# Reading an antibody interface with a LytTR family regulator

The starting design is an antibody Fv whose heavy and light chains both sit against helices and loops of a LytTR family transcriptional regulator from Spirosoma profusum.

Target: MKSTPHLKPHIPDGTPQVSWLLAEGNYTHLHFHNGSQYLLAITLCKVCQRYPYLLRLNKQLAVDPTLIVGWQRLAAKQMIVVLERWGNRQTVVVSRRRIREVRQLLRQIKG

Starting design: VH: QVQLQESGPGLVKPSETLSLTCTVSGFSISKSQYHWVRQAPGKGLEWLGVIYTEGDTAYNTPFTSRLTISVDTSKNQFSLKLSSVTAADTAVYYCARLKDGLLGHWGQGTLVTVSS VL: EIVLTQSPDFQSVTPKEKVTITCRASQSLSIHLHWYQQKPDQSPKLLIKHASVLESGIPSRFSGSGSGTDFTLTINSLEAEDAATYYCQQLLSTPYTFGQGTKLEIK

Computed backbone of the complex, before any changes:
């Protein structure tokens, strides 16, 4: 992400499907499946509510679960997921309080 | 065990405001988002709008000028006001709660008839 | 706005037969389509989530499939209690929408 995304005043609707959200302080980066990006001066918590299909992984990241290509529960309170975005794979730590919800969803949609 | 119950007048005159309340028990209303959905007799489900945990709303396009959804956290209730009603607004009105990204908790529904 | 178009609108079916209901979306939903069952005088009941995942307590004769724009709800061996209206739904973007419904009746 080398270019500065356009700052937008409102959470978009009816636009390309959002693929993942990234918090930056009180700002949220919206990344779309088509590769475009928006920046909102709106917190991740508020933006997530508009996109109920996104899975919140931790304080900074919510993703379309279809981006998850792997996961591993390392301990009762330790879980990682592997994201594939734009040809790149990245390991992400799941917040301890979200592990149960994340693991349950991932098992349901494809183990 | 979250329960939702719609309440309000079953009969509303044309041109007046339809007003309904959904009482939530078993969960703090401030920690989830809540939706209104209606169903005209013999017809399908129509999503009306949502109120988010921080008080923001979104409404279905035909209702943007007539619909208000609000919350009363002290009573653990959220409400719907639909102004300038006509017979076309006759329907069963449901409140629903979003959980795990899905509308899995619904009230029983309440019929509102718009008639002179 | 995402339009969901179901087919058929109505079907009269014989018990034990396989029933297929389709939902076509006006734009891609990925896997994010849900199915509801509504029996007469009852609230809608979540049946299938994320296109293919059965909600807890739903009999295994129900299944869902599809991704993108084309989705299918299947009842493998119809039971009398399955007479109901079925709706697909999206929660991708506002306005959230339902399909127009498919009513199943038993012959």

All structures here are computed, and the outcomes derive from those models rather than from measurement. Binder residues carry H: (heavy) or L: (light), target residues have no prefix, and numbering runs sequentially along each chain.

The heavy chain gathers around Gln49, Arg50 and Pro52. The light chain covers Gln17, Tyr53, the stretch from Asp64 to Thr66, and the helix bearing Leu105 and Ile109. Each variant is built from and compared with the current lead, initially this design.

## L:H32D

Q: What happens when aspartate replaces this CDR-L1 histidine?

A: L:H32D is predicted to destabilize the complex greatly. L:His32 rests against Tyr53, Asp64 and Pro65 and hydrogen-bonds to Asp64. The variant has no reliable pose, but losing the ring and bringing a negative charge near Asp64 are both plausible costs.

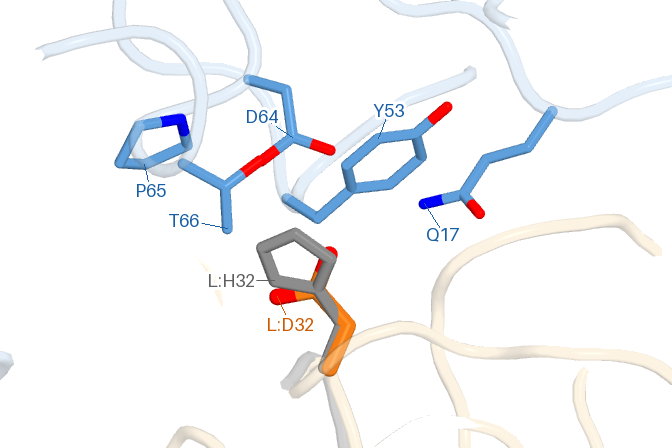
L:H32D laid onto the earlier pose, with the old side chain gray, the new one orange, and target Gln17, Tyr53, Asp64, Pro65 and Thr66 blue. Here and below, any dashes link polar atoms that lie close in one sampled model; the discussion ignores those that don't recur across predictions.

## L:S52K

Q: How does lysine compare with serine in CDR-L2?

A: L:S52K is predicted to stabilize the complex, and this variant becomes the current lead. Serine makes no consistent contact, whereas lysine lies against Ile109 and hydrogen-bonds to its backbone. The longer reach probably explains the gain.

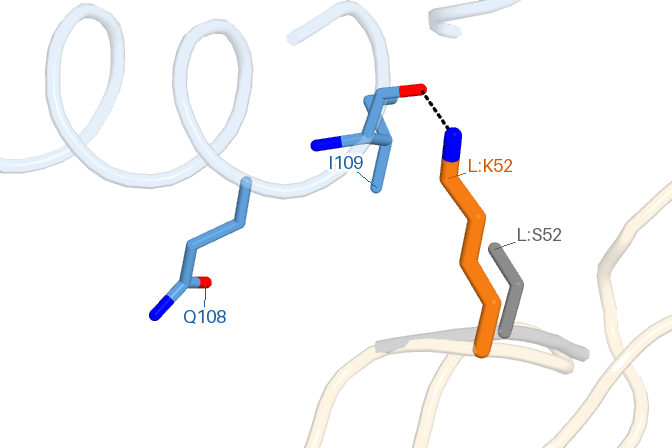
L:S52K beside target Gln108 and Ile109.

## L:S30P

Q: What does a proline do in CDR-L1?

A: A large destabilization is predicted for L:S30P. Serine only grazes Gln17 and Thr66, yet the variant cannot be placed confidently. Proline restricts the backbone and may distort the loop carrying L:Ile31 and L:His32.

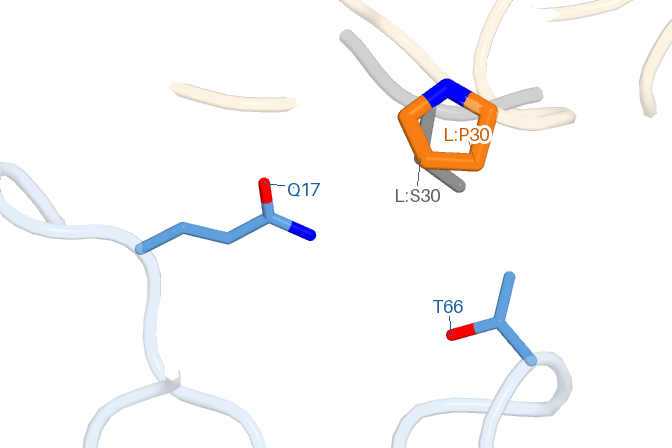
L:S30P with target Gln17 and Thr66.

## L:H32S

Q: How does a small, neutral residue fare in place of L:His32?

A: L:H32S is predicted to destabilize the complex severely, leaving no dependable pose. Serine can hydrogen-bond, but is probably too small to meet Asp64 while covering Tyr53 and Pro65 as histidine does. Charge repulsion alone therefore cannot explain this position.

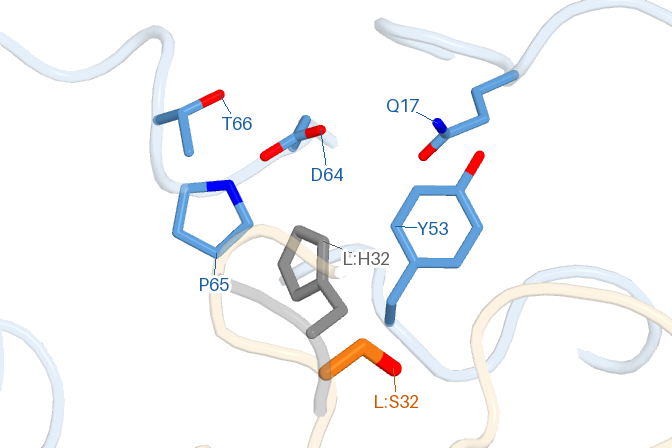
L:H32S among target residues including Tyr53, Asp64 and Pro65.

## H:L98Q

Q: Suppose this CDR-H3 leucine becomes polar: what follows?

A: H:L98Q is predicted to destabilize the complex. Leucine packs against Pro52, which glutamine merely brushes, suggesting a loss of useful nonpolar contact. H:Gln33 also trades its bond to the Gln49 backbone for packing and a side-chain bond there.

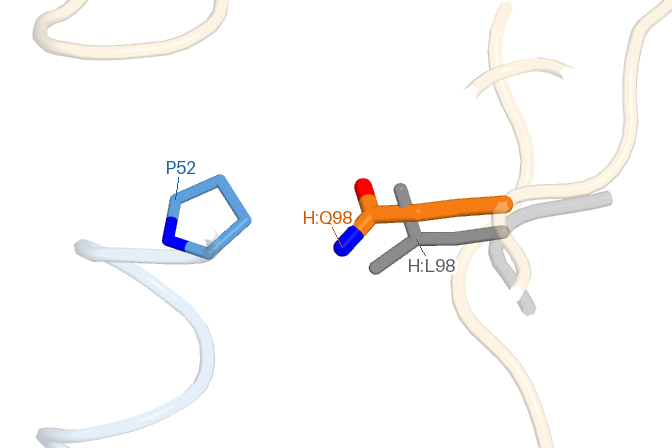
H:L98Q next to target Pro52.

## H:G101N

Q: What comes of giving this CDR-H3 glycine a side chain?

A: With H:G101N, the modelled complex is destabilized. Glycine scarcely meets Pro52, while asparagine packs against it and bonds to its backbone. However, H:Leu98 loses its own Pro52 contact. That may outweigh both the new bond and the separation of the like charges H:Asp100 and Glu101.

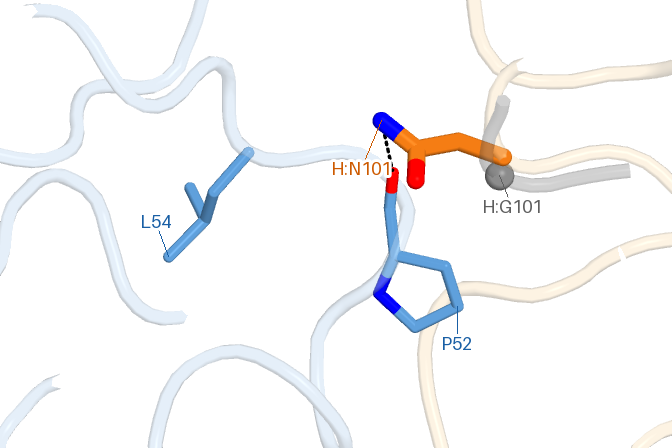
H:G101N with target Pro52 and Leu54.

## H:L98I

Q: Does exchanging leucine for its isomer matter?

A: H:L98I is predicted to destabilize the complex greatly. Leucine sits against Pro52, but isoleucine yields no trustworthy arrangement. Since it is similarly nonpolar and branches closer to the backbone, shape seems to matter alongside polarity.

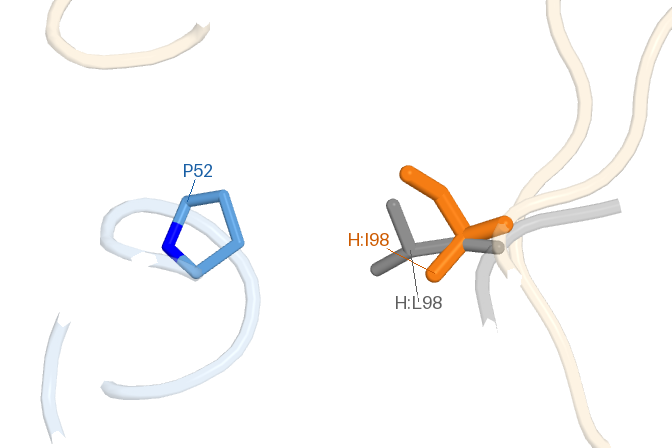
H:L98I beside target Pro52.

## L:H32K

Q: What about a positive charge in place of L:His32?

A: The prediction for L:H32K is a strongly destabilized complex. Lysine could in principle pair with Asp64, but no credible pose emerges. Like aspartate and serine, it lacks the ring that seems suited to Tyr53 and Pro65.

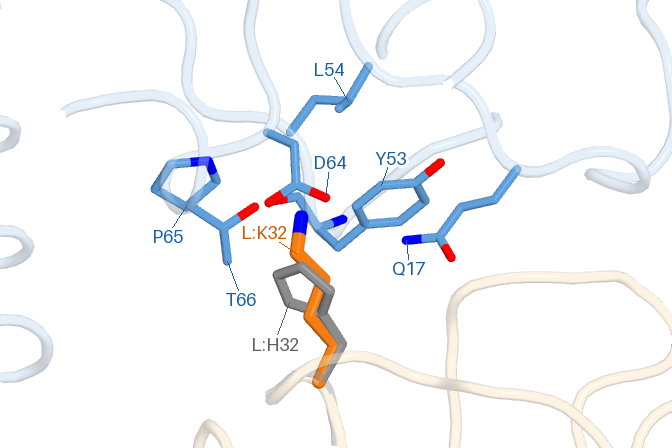
L:H32K laid onto the earlier pose, near target residues including Tyr53, Asp64 and Pro65.

## H:D56T

Q: What follows when this CDR-H2 aspartate becomes threonine?

A: H:D56T is predicted to destabilize the complex sharply. Aspartate forms a salt bridge with Arg50, which neutral threonine cannot make. That loss is the likely cause, although the variant's placement is uncertain.

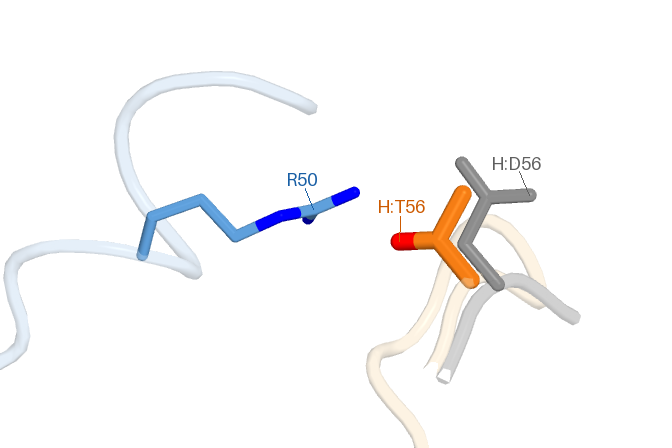
H:D56T laid onto the earlier pose beside target Arg50.

## H:G101S

Q: How does serine, smaller than asparagine, do at H:Gly101?

A: H:G101S is predicted to destabilize the complex. A glancing contact with Pro52 becomes a hydrogen bond to its backbone, so the contacts do not explain the decline. Taken together, the two substitutions suggest that this loop benefits from glycine's small size or flexibility.

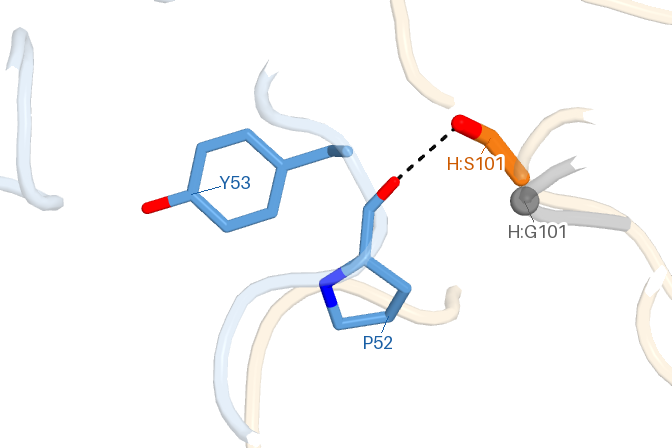
H:G101S with target Pro52 and Tyr53.

## L:H50P

Q: What is the effect of proline at this CDR-L2 position?

A: Severe destabilization is predicted for L:H50P. Histidine lies against Leu105 and Ile109, and the variant has no well-defined pose. Proline may remove that packing, reshape the loop, or both.

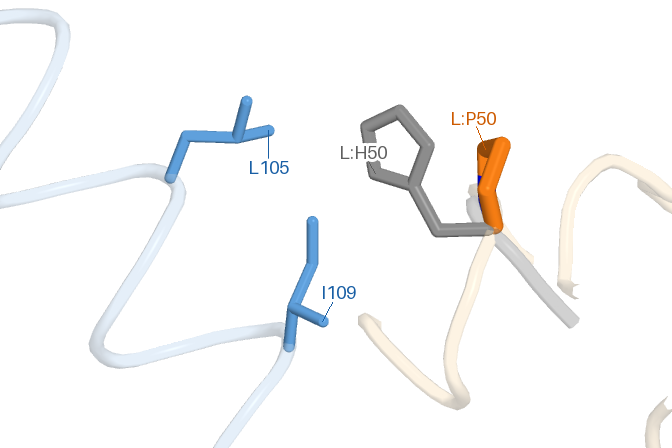
L:H50P near target Leu105 and Ile109.

## H:Q33H

Q: How does histidine compare with glutamine in CDR-H1?

A: H:Q33H is predicted to destabilize the complex greatly. Glutamine hydrogen-bonds to the Gln49 backbone. A stiffer ring may be unable to match that geometry, though the variant's model is too uncertain to show this.

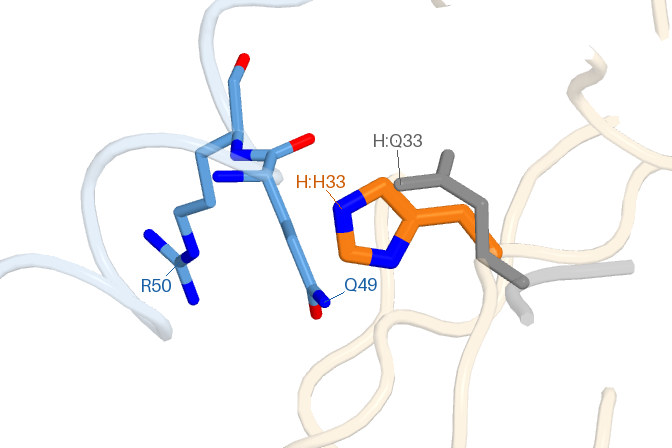
H:Q33H with target Gln49 and Arg50.

## L:L92F

Q: What does an aromatic ring do at this CDR-L3 position?

A: L:L92F is predicted to leave stability about unchanged, so the current lead stays. Phenylalanine packs against Gln17 and Tyr53 as leucine does. The backbone bond between L:Thr94 and Asp13 disappears without an evident net cost.

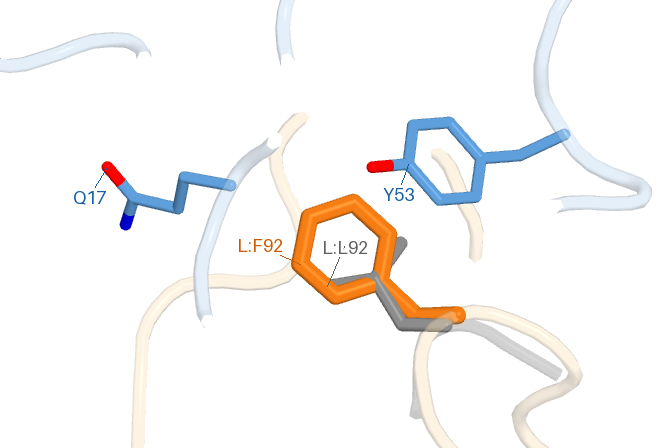
L:L92F beside target Gln17 and Tyr53.

## H:Y52W

Q: And if this CDR-H2 tyrosine grows into tryptophan?

A: H:Y52W is predicted to destabilize the complex. Tyrosine covers Gln49 and Arg50, but tryptophan keeps only Arg50. The H:Thr53 backbone loses its bond to Gln49, L:His50 leaves Leu105, and H:Asp100 parts from Glu101. The larger ring may be shifting the whole interface.

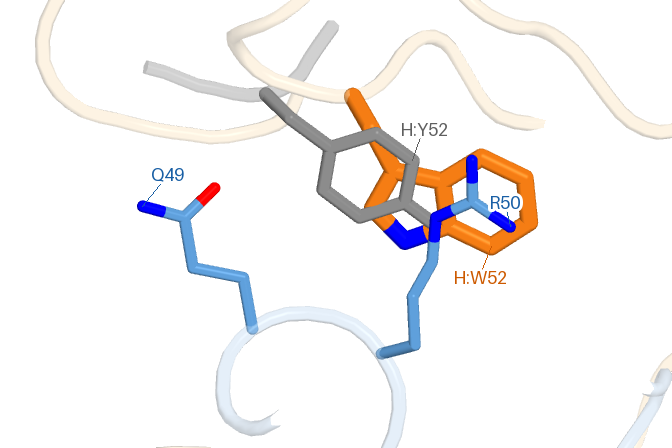
H:Y52W with target Gln49 and Arg50.

## L:L92K

Q: How does a charged side chain fare in place of L:Leu92?

A: L:L92K is expected to destabilize the complex heavily, and no convincing pose is found. Leucine's place against Gln17 and Tyr53 may be a costly spot to bury a charge.

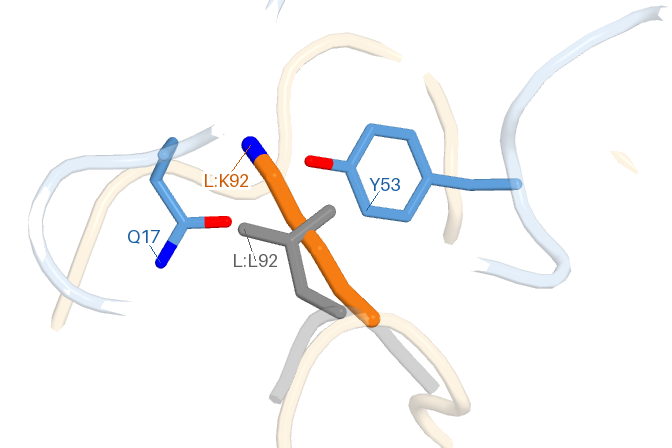
L:L92K near target Gln17 and Tyr53.

## L:L92V

Q: What if the same leucine shrinks to valine?

A: L:L92V is predicted to stabilize the complex and joins L:S52K in the current lead. Valine keeps the packing against Gln17 and Tyr53, while L:Ser93 loses contact with Gly14 and L:Thr94 loses its backbone bond to Asp13. A compact nonpolar group may fit more easily, but the contacts do not account for the gain.

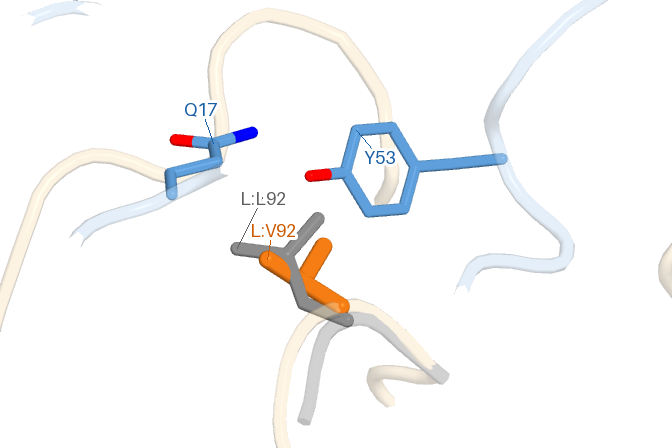
L:L92V with target Gln17 and Tyr53.

## L:T94Q

Q: What happens when this CDR-L3 threonine becomes glutamine?

A: Stabilization is predicted for L:T94Q, and the edit is kept. Threonine only skims Asp13, whereas glutamine forms a backbone-to-backbone hydrogen bond with it, and L:Ser93 again rests against Gly14. Because the bond uses main-chain atoms, the side chain probably helps indirectly, through the loop's shape.

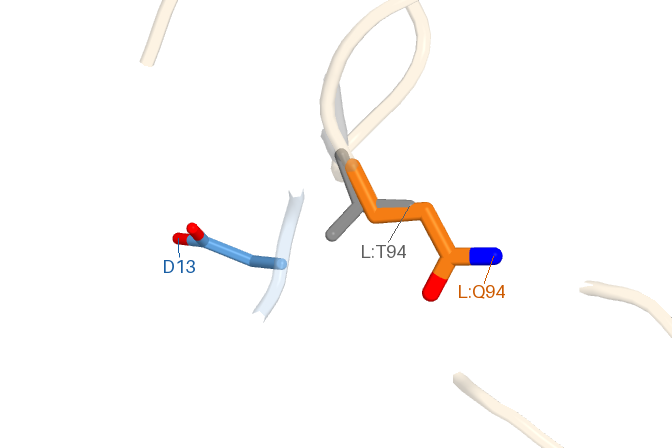
L:T94Q beside target Asp13.

## L:S52K + L:L92V + L:T94Q

The best design overall carries L:S52K + L:L92V + L:T94Q. Its interface is modelled with confidence, and its complex is predicted to be far more stable than the starting one.

Final design: VH: QVQLQESGPGLVKPSETLSLTCTVSGFSISKSQYHWVRQAPGKGLEWLGVIYTEGDTAYNTPFTSRLTISVDTSKNQFSLKLSSVTAADTAVYYCARLKDGLLGHWGQGTLVTVSS VL: EIVLTQSPDFQSVTPKEKVTITCRASQSLSIHLHWYQQKPDQSPKLLIKHAKVLESGIPSRFSGSGSGTDFTLTINSLEAEDAATYYCQQLVSQPYTFGQGTKLEIK

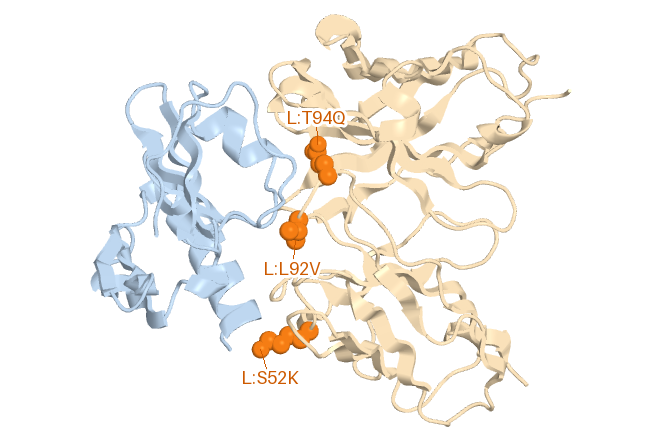
The whole final complex, with the target pale blue, the binder pale orange, and the side chains of L:S52K + L:L92V + L:T94Q as orange spheres.

What, then, does this target want from a binder? Around Gln49, Arg50 and Pro52, the predictions favor the amide of H:Gln33, the ring of H:Tyr52, the negative charge of H:Asp56 and the particular nonpolar shape of H:Leu98, with H:Gly101 left free of a side chain.

On the light chain, they favor L:His32 for combining ring packing with a bond to Asp64, L:His50 against Leu105 and Ile109, and the long L:Lys52 reaching Ile109. In CDR-L3 they prefer compact, nonpolar L:Val92 against Gln17 and Tyr53, with L:Gln94 beside Asp13.

They disfavor proline in place of L:Ser30 or L:His50, lysine at light position 92, extra bulk at H:Tyr52 and removal of the charge at H:Asp56. Even a close chemical relative or an added hydrogen bond can lower predicted stability, so each edit needs judging together with its neighbors.